An arginine on a strand of the chromophore lyase CpcT/CpeT 3, from Cyanobacteriota, meets two separate parts of the starting binder: its N-terminal loop and its second helix. That binder is a 76-residue minibinder, and each design below makes substitutions in the current lead, the best design up to that point. All structures and binding effects described here are predictions, and none has been measured.

Target sequence: MTTAPSEDLLTLARWMAGDFSNQKQALAQPQTFAHIRVFFRPLPFAFFGTVGFYSEQTYDYDLWSPYRQGLHRLLDREGGIYIENYGLQDAGLYAGAGHDPEILATIPTDCLQPRRGCAMVFRREGDCFRGSVEPGNHCLIPRDGYWTYLVSEVELTESTWVSLDRGMDRETHRQIWGSQAGPLHFEKREGFDPPLPPLGKGG

Starting binder: MGFSAGSSENFEEQREKRKKLKKEILKAYKAGDISKSEFAEYQLYADYSEKSSELDKALKKFKKLLKKNRKKKKKK

The arginine is target R68. Binder helix 1 runs past target Y59, D62 and Y67 toward D90, while helix 2 lies against target R115 and the stretch from I141 to W147.

## Design 1: S8->E

Binder S8, early in helix 1, rests against target T32. What does S8->E do?

Computed binding goes down sharply, and the starting binder remains the current lead. The variant cannot be placed reliably, so its contacts are unknown. Glutamate's added length or negative charge may be hard to accommodate here.

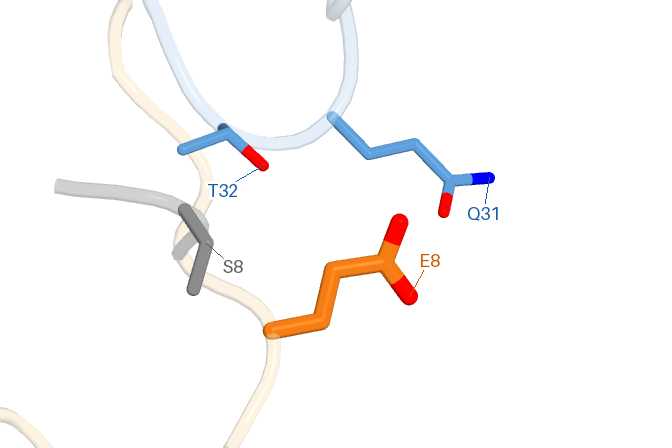
S8->E laid onto the earlier pose, with the old side chain gray, the new one orange, and target Q31 and T32 blue. Here and below, any dashes link polar atoms that lie close in one sampled model; some don't hold up in repeat predictions, and the text doesn't count them.

## Design 2: M1->L/S4->E/S49->W

In the binder's loops, M1 lies against target F40 and H72, S4 hydrogen-bonds to target R68, and S49 grazes target R143. How does M1->L/S4->E/S49->W fare?

Computed binding goes far down, and the substitutions are dropped. No dependable bound structure emerges. A branched leucine, a new charge or a bulky tryptophan could each disturb the fit, but their effects cannot be separated.

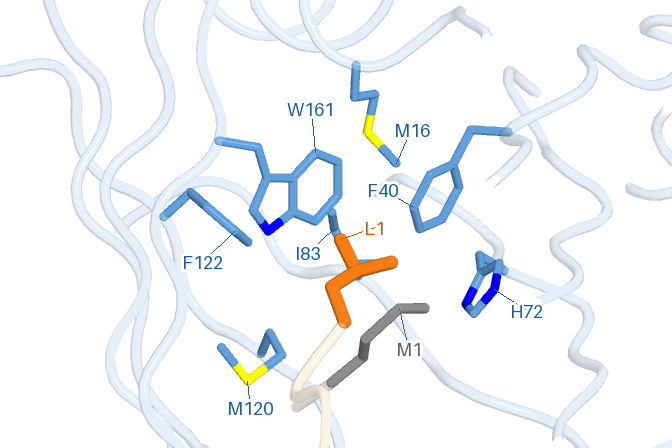
M1->L among target F40, H72, I83 and W161.

## Design 3: M1->K/Y45->L/E54->H

Binder M1 contacts target F40 and H72. Y45, in binder helix 2, leans on target P142 and R143 and hydrogen-bonds to the G145 backbone, while E54, in binder helix 3, forms a salt bridge with target R143. What follows from M1->K/Y45->L/E54->H?

Computed binding again goes down steeply, leaving the current lead in place. The complex is too uncertain to read. Putting a charged lysine in largely nonpolar surroundings is one possible cost, and removing the tyrosine is another.

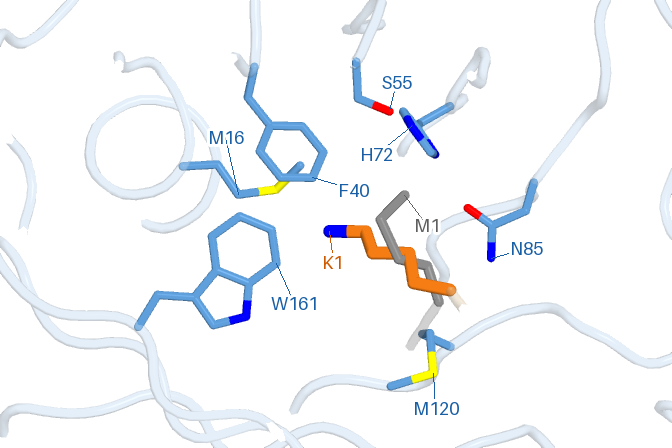
M1->K near target M16, F40, H72 and W161.

## Design 4: E50->V

Binder E50, in the loop after helix 2, touches target G178 and hydrogen-bonds to its backbone. Which way does E50->V move computed binding?

It goes down by a wide margin, so the substitution is not kept. Valine finds no lasting contact, and binder Y45 loses its packing on target R143 and its bond to G145. In the starting binder, this loop may help hold helix 2 in position.

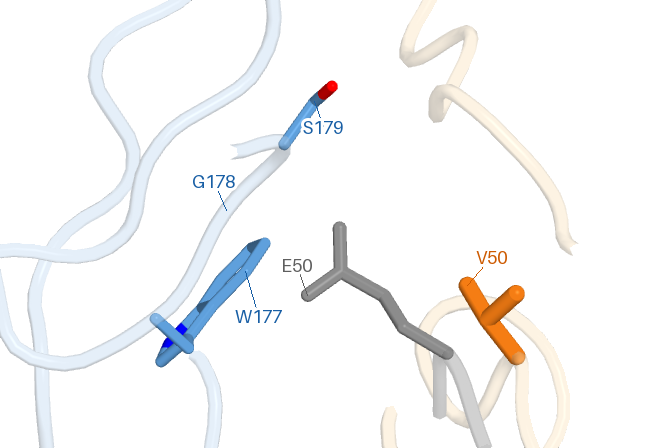
E50->V beside target W177, G178 and S179.

## Design 5: R15->H

Binder R15, in helix 1, lies against target Y59 and D62 and forms a salt bridge with the latter. What happens with R15->H?

Computed binding goes up, and this design becomes the current lead. Histidine keeps both neighbors, hydrogen-bonds to target D62 and reaches target S65, bonding to its backbone. Elsewhere, binder D47 gains a salt bridge with target R115 and binder Y45 bonds to the target D144 backbone, although binder F3 leaves target V38, F40 and Q57. A side chain shorter than arginine may let the helices settle more comfortably.

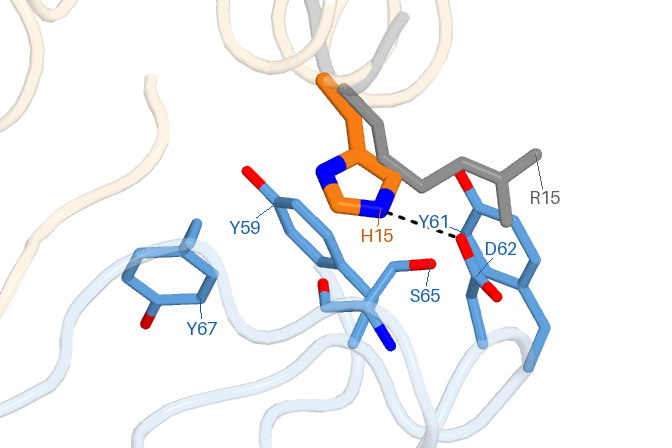
R15->H with target Y59, D62 and S65.

## Design 6: F11->V/F39->Y/K61->L

F11, in binder helix 1, now contacts target A34, Y59 and Y61. F39, in binder helix 2, touches target Q113, and K61, in binder helix 3, only skims target R143 through G145. How does F11->V/F39->Y/K61->L compare?

Computed binding goes up, and all three substitutions join H15 in the current lead. Valine keeps target A34 and Y59, and leucine rests on target D144. Tyrosine retains target Q113, adds Q89 and hydrogen-bonds to the D90 backbone, plausibly through its new hydroxyl. Binder Q14 gains a bond to target Y59, while binder E50 lets go of target G178. The new polar contacts may help, but no single substitution can be credited.

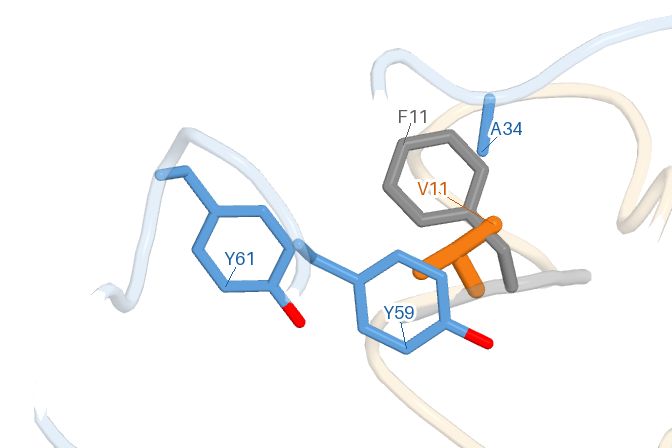
F11->V with target A34, Y59 and Y61.

## Design 7: G2->V

The backbone of binder G2, in the N-terminal loop, hydrogen-bonds to target Q57. What does adding a side chain with G2->V do?

Computed binding holds about level, and the current lead stays. Valine nestles against target Q57, W161, S163 and F186, and its backbone bonds to S163 and D165. Binder M1 loses target W161, so the loop may simply be trading contacts.

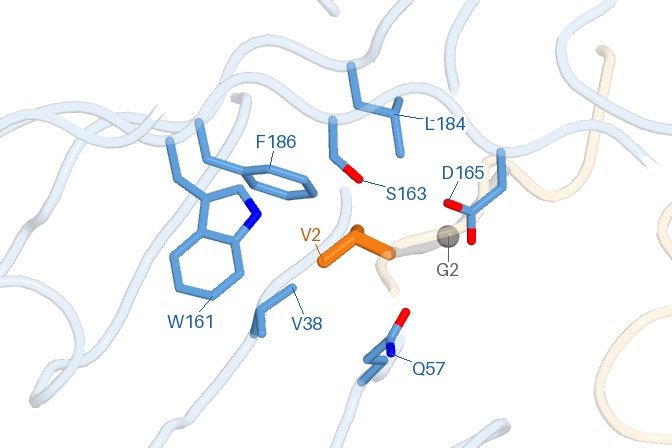
G2->V among target Q57, W161, S163, D165 and F186.

## Design 8: K22->A

Binder K22, in helix 1, hydrogen-bonds to the backbone of target Y67. What is the effect of K22->A?

There is little change in computed binding, and the substitution is not carried forward. Alanine makes no stable contact with the target. The lysine's bond probably contributes little, as is common when water can serve as an alternative partner.

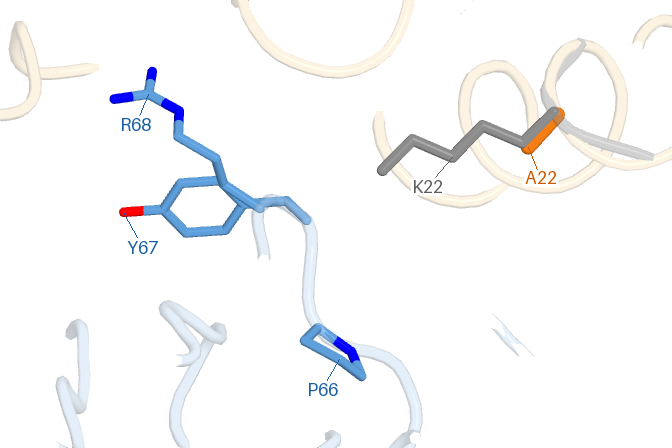
K22->A near target P66, Y67 and R68.

## Design 9: S4->Q

In the current lead, loop residue S4 just brushes target L184. How does computed binding respond to S4->Q?

It stays about the same, so serine remains. The longer glutamine reaches target Y67, and binder G6 forms a backbone bond with target A34. However, binder H15 loses its bond to target S65 and binder Y29 its packing on target Q89, which may offset the gains.

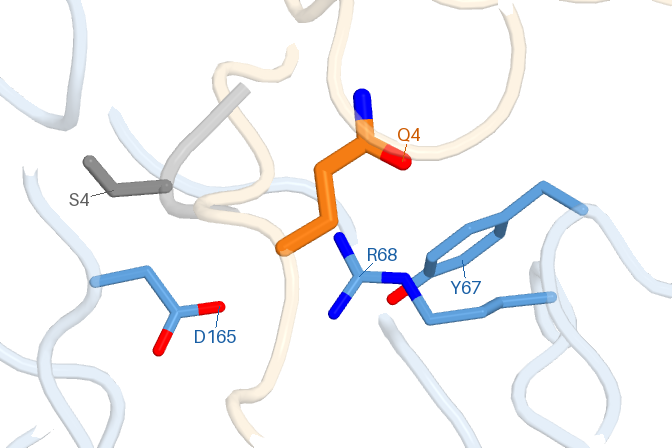
S4->Q near target Y67, R68 and D165, with the old binder laid onto the new pose.

## Design 10: S8->G

Binder S8 has no persistent target contact in the current lead. What comes of S8->G?

Computed binding is essentially unchanged, and the current lead stands. Glycine sits loosely along target P30 through A34. The serine side chain appears dispensable here, suggesting that the earlier drop came from what glutamate added, although that was in a different binder background.

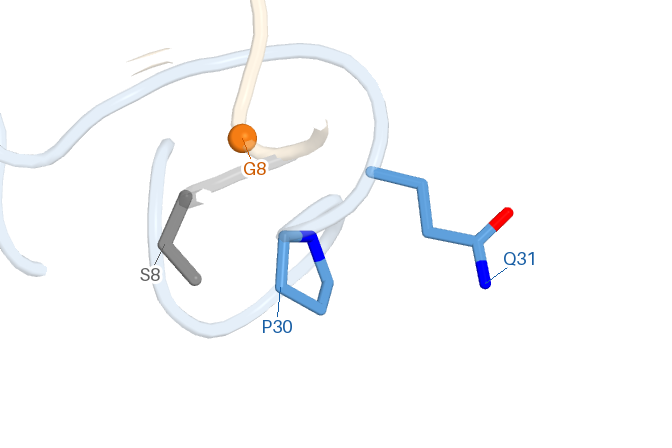
S8->G beside target P30 and Q31.

## Design 11: F3->T/H15->S/S49->A

Binder F3 lightly touches target R68 and L184, binder H15 engages target Y59, D62 and S65, and binder S49 grazes target R143. Where does F3->T/H15->S/S49->A leave computed binding?

It ends up about where it was, and the set is not adopted. Threonine meets target Y67, serine hydrogen-bonds to target Y61, and alanine stays marginal. Binder K19 swaps its salt bridge with target D62 for a bond to S65. Histidine thus seems replaceable by another compact polar residue, though the accompanying substitutions could be compensating.

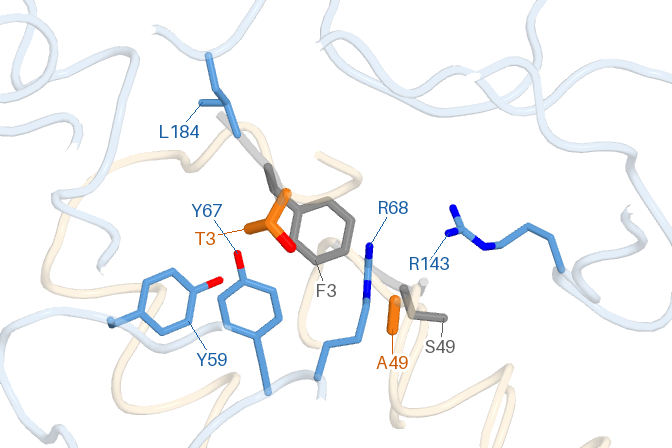
F3->T and S49->A with target Y67, R68, R143 and L184.

## Design 12: S4->L/A5->F/D47->Y

Binder S4 brushes target L184, and binder A5 has no regular partner. D47, in binder helix 2, lies against target R68 and bonds to it through its own backbone. What do the larger side chains of S4->L/A5->F/D47->Y bring?

They leave computed binding roughly steady and are not retained. Leucine contacts target D165 and W177, and both new rings meet target Y67. Binder Y47 preserves the packing and backbone bond with target R68, which may explain why aspartate's charge can be spared.

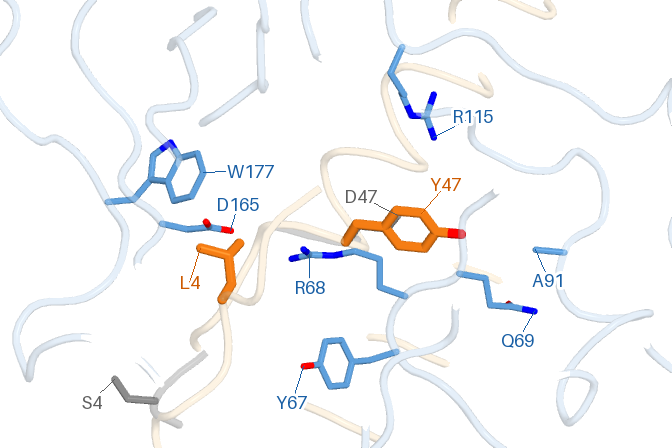
S4->L and D47->Y near target Y67, R68, D165 and W177, with the old binder laid onto the new pose.

## Design 13: E54->Q

Binder E54, in helix 3, pairs its charge with target R143. What happens when E54->Q neutralizes it?

Computed binding scarcely moves, and the current lead keeps glutamate. The salt bridge disappears, leaving glutamine in faint contact with target R143 and W177. That charge pair seems to add little, perhaps because forming it requires both partners to shed water.

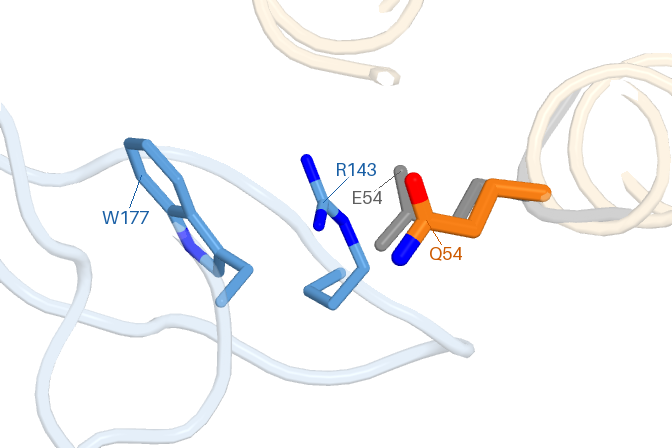
E54->Q with target R143 and W177.

## Design 14: F3->M/A5->S/E12->D

Binder F3 skims target R68 and L184, binder A5 lacks a stable contact, and E12, in binder helix 1, rests on target Y61. How does F3->M/A5->S/E12->D perform?

Computed binding is much the same, so the current lead is unchanged. Flexible methionine settles among target V38, Q57, W161, S163 and F186. Serine hydrogen-bonds to target S179, and aspartate to target Y61. Lost packing on target Q89 and the lost bond from binder H15 to target S65 may balance these additions.

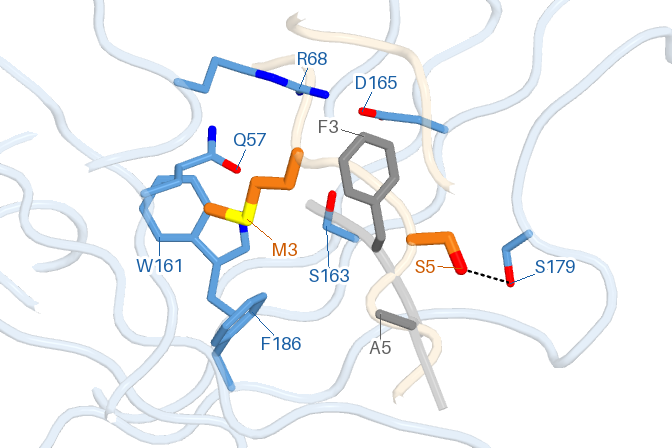
F3->M and A5->S near target Q57, W161, S179 and F186, with the old binder laid onto the new pose.

## Design 15: G6->Q/E50->V/E54->A

Binder loop residue G6 grazes target T32 through A34, binder E50 now has no lasting contact, and binder E54 pairs with target R143. What results from G6->Q/E50->V/E54->A?

No clear shift in computed binding appears, and the set is left behind. Glutamine touches target I36 and hydrogen-bonds to Y59, valine stays unengaged, and alanine gives up the salt bridge. E50->V was costly in the starting binder, but may be tolerated now because the current lead has already released target G178. Compensation by the other substitutions is also possible.

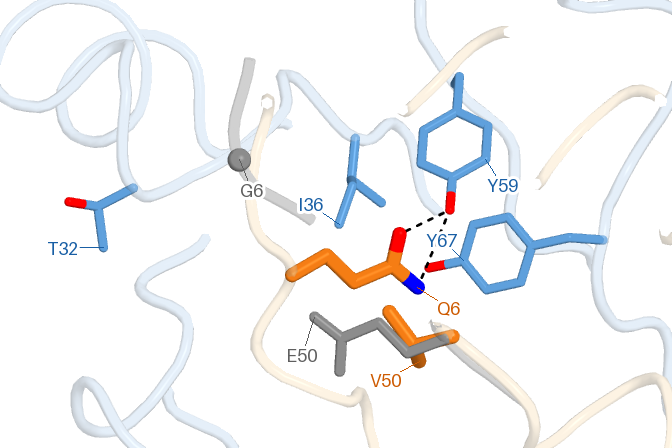
G6->Q and E50->V with target T32, I36, Y59 and Y67, the old binder laid onto the new pose.

## Design 16: E12->S/L26->Y/K30->R

Along binder helix 1, E12 touches target Y61, L26 lies against target D90, and K30 forms a salt bridge with that same aspartate. What does E12->S/L26->Y/K30->R do?

Computed binding remains about even, and the current lead holds. Tyrosine contacts and hydrogen-bonds to target D90, while arginine hardly reaches it and serine hardly reaches target Y61. The new hydrogen bond may stand in for the lost salt bridge.

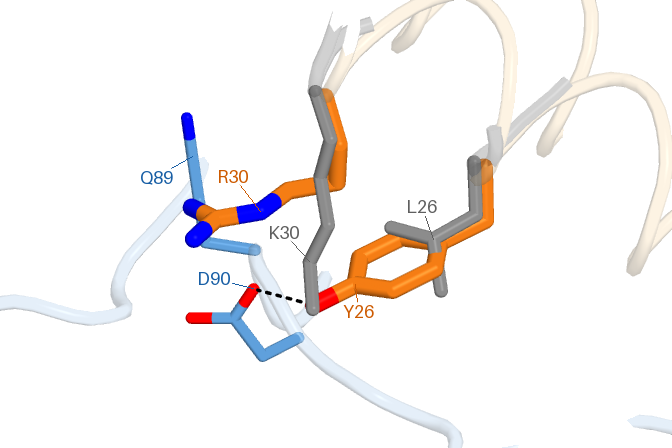
L26->Y and K30->R beside target Q89 and D90.

## The resulting binder

The best overall is design 6, which carries F11->V/R15->H/F39->Y/K61->L and has far better computed binding than the starting binder. Its interface is predicted with confidence.

Final sequence: MGFSAGSSENVEEQHEKRKKLKKEILKAYKAGDISKSEYAEYQLYADYSEKSSELDKALKLFKKLLKKNRKKKKKK

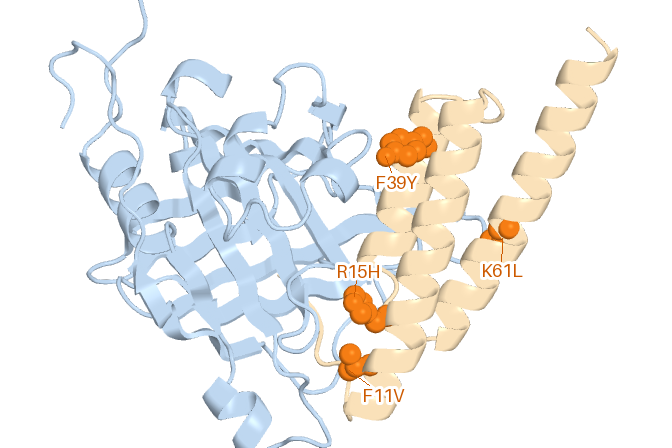
The whole final complex, with the target pale blue, the binder pale orange and the side chains that differ from the start as orange spheres.

## What this target wants

The predictions favor an interface carried by the binder's helices. On helix 1, a compact polar residue at position 15 suits target Y59, D62 and S65, and histidine in place of arginine is the only gain traced to a single substitution. Valine at binder position 11, tyrosine at 39 and leucine at 61 are favored as a group, facing target Y59, the Q89 to D90 loop and D144, respectively.

On helix 2, the modelled interface keeps nonpolar and aromatic side chains at binder L44, Y45 and Y48 against target I141 through R143, with the backbone at binder position 47 bonded to target R68. None of these positions is varied alone, so their importance is inferred from contacts.

The predictions are largely indifferent to the side chains tried singly at binder positions 22 and 54, and extra packing from the N-terminal loop brings no net gain. They argue against glutamate at position 8, the combinations M1->L/S4->E/S49->W and M1->K/Y45->L/E54->H, and valine at position 50 while that loop still holds target G178.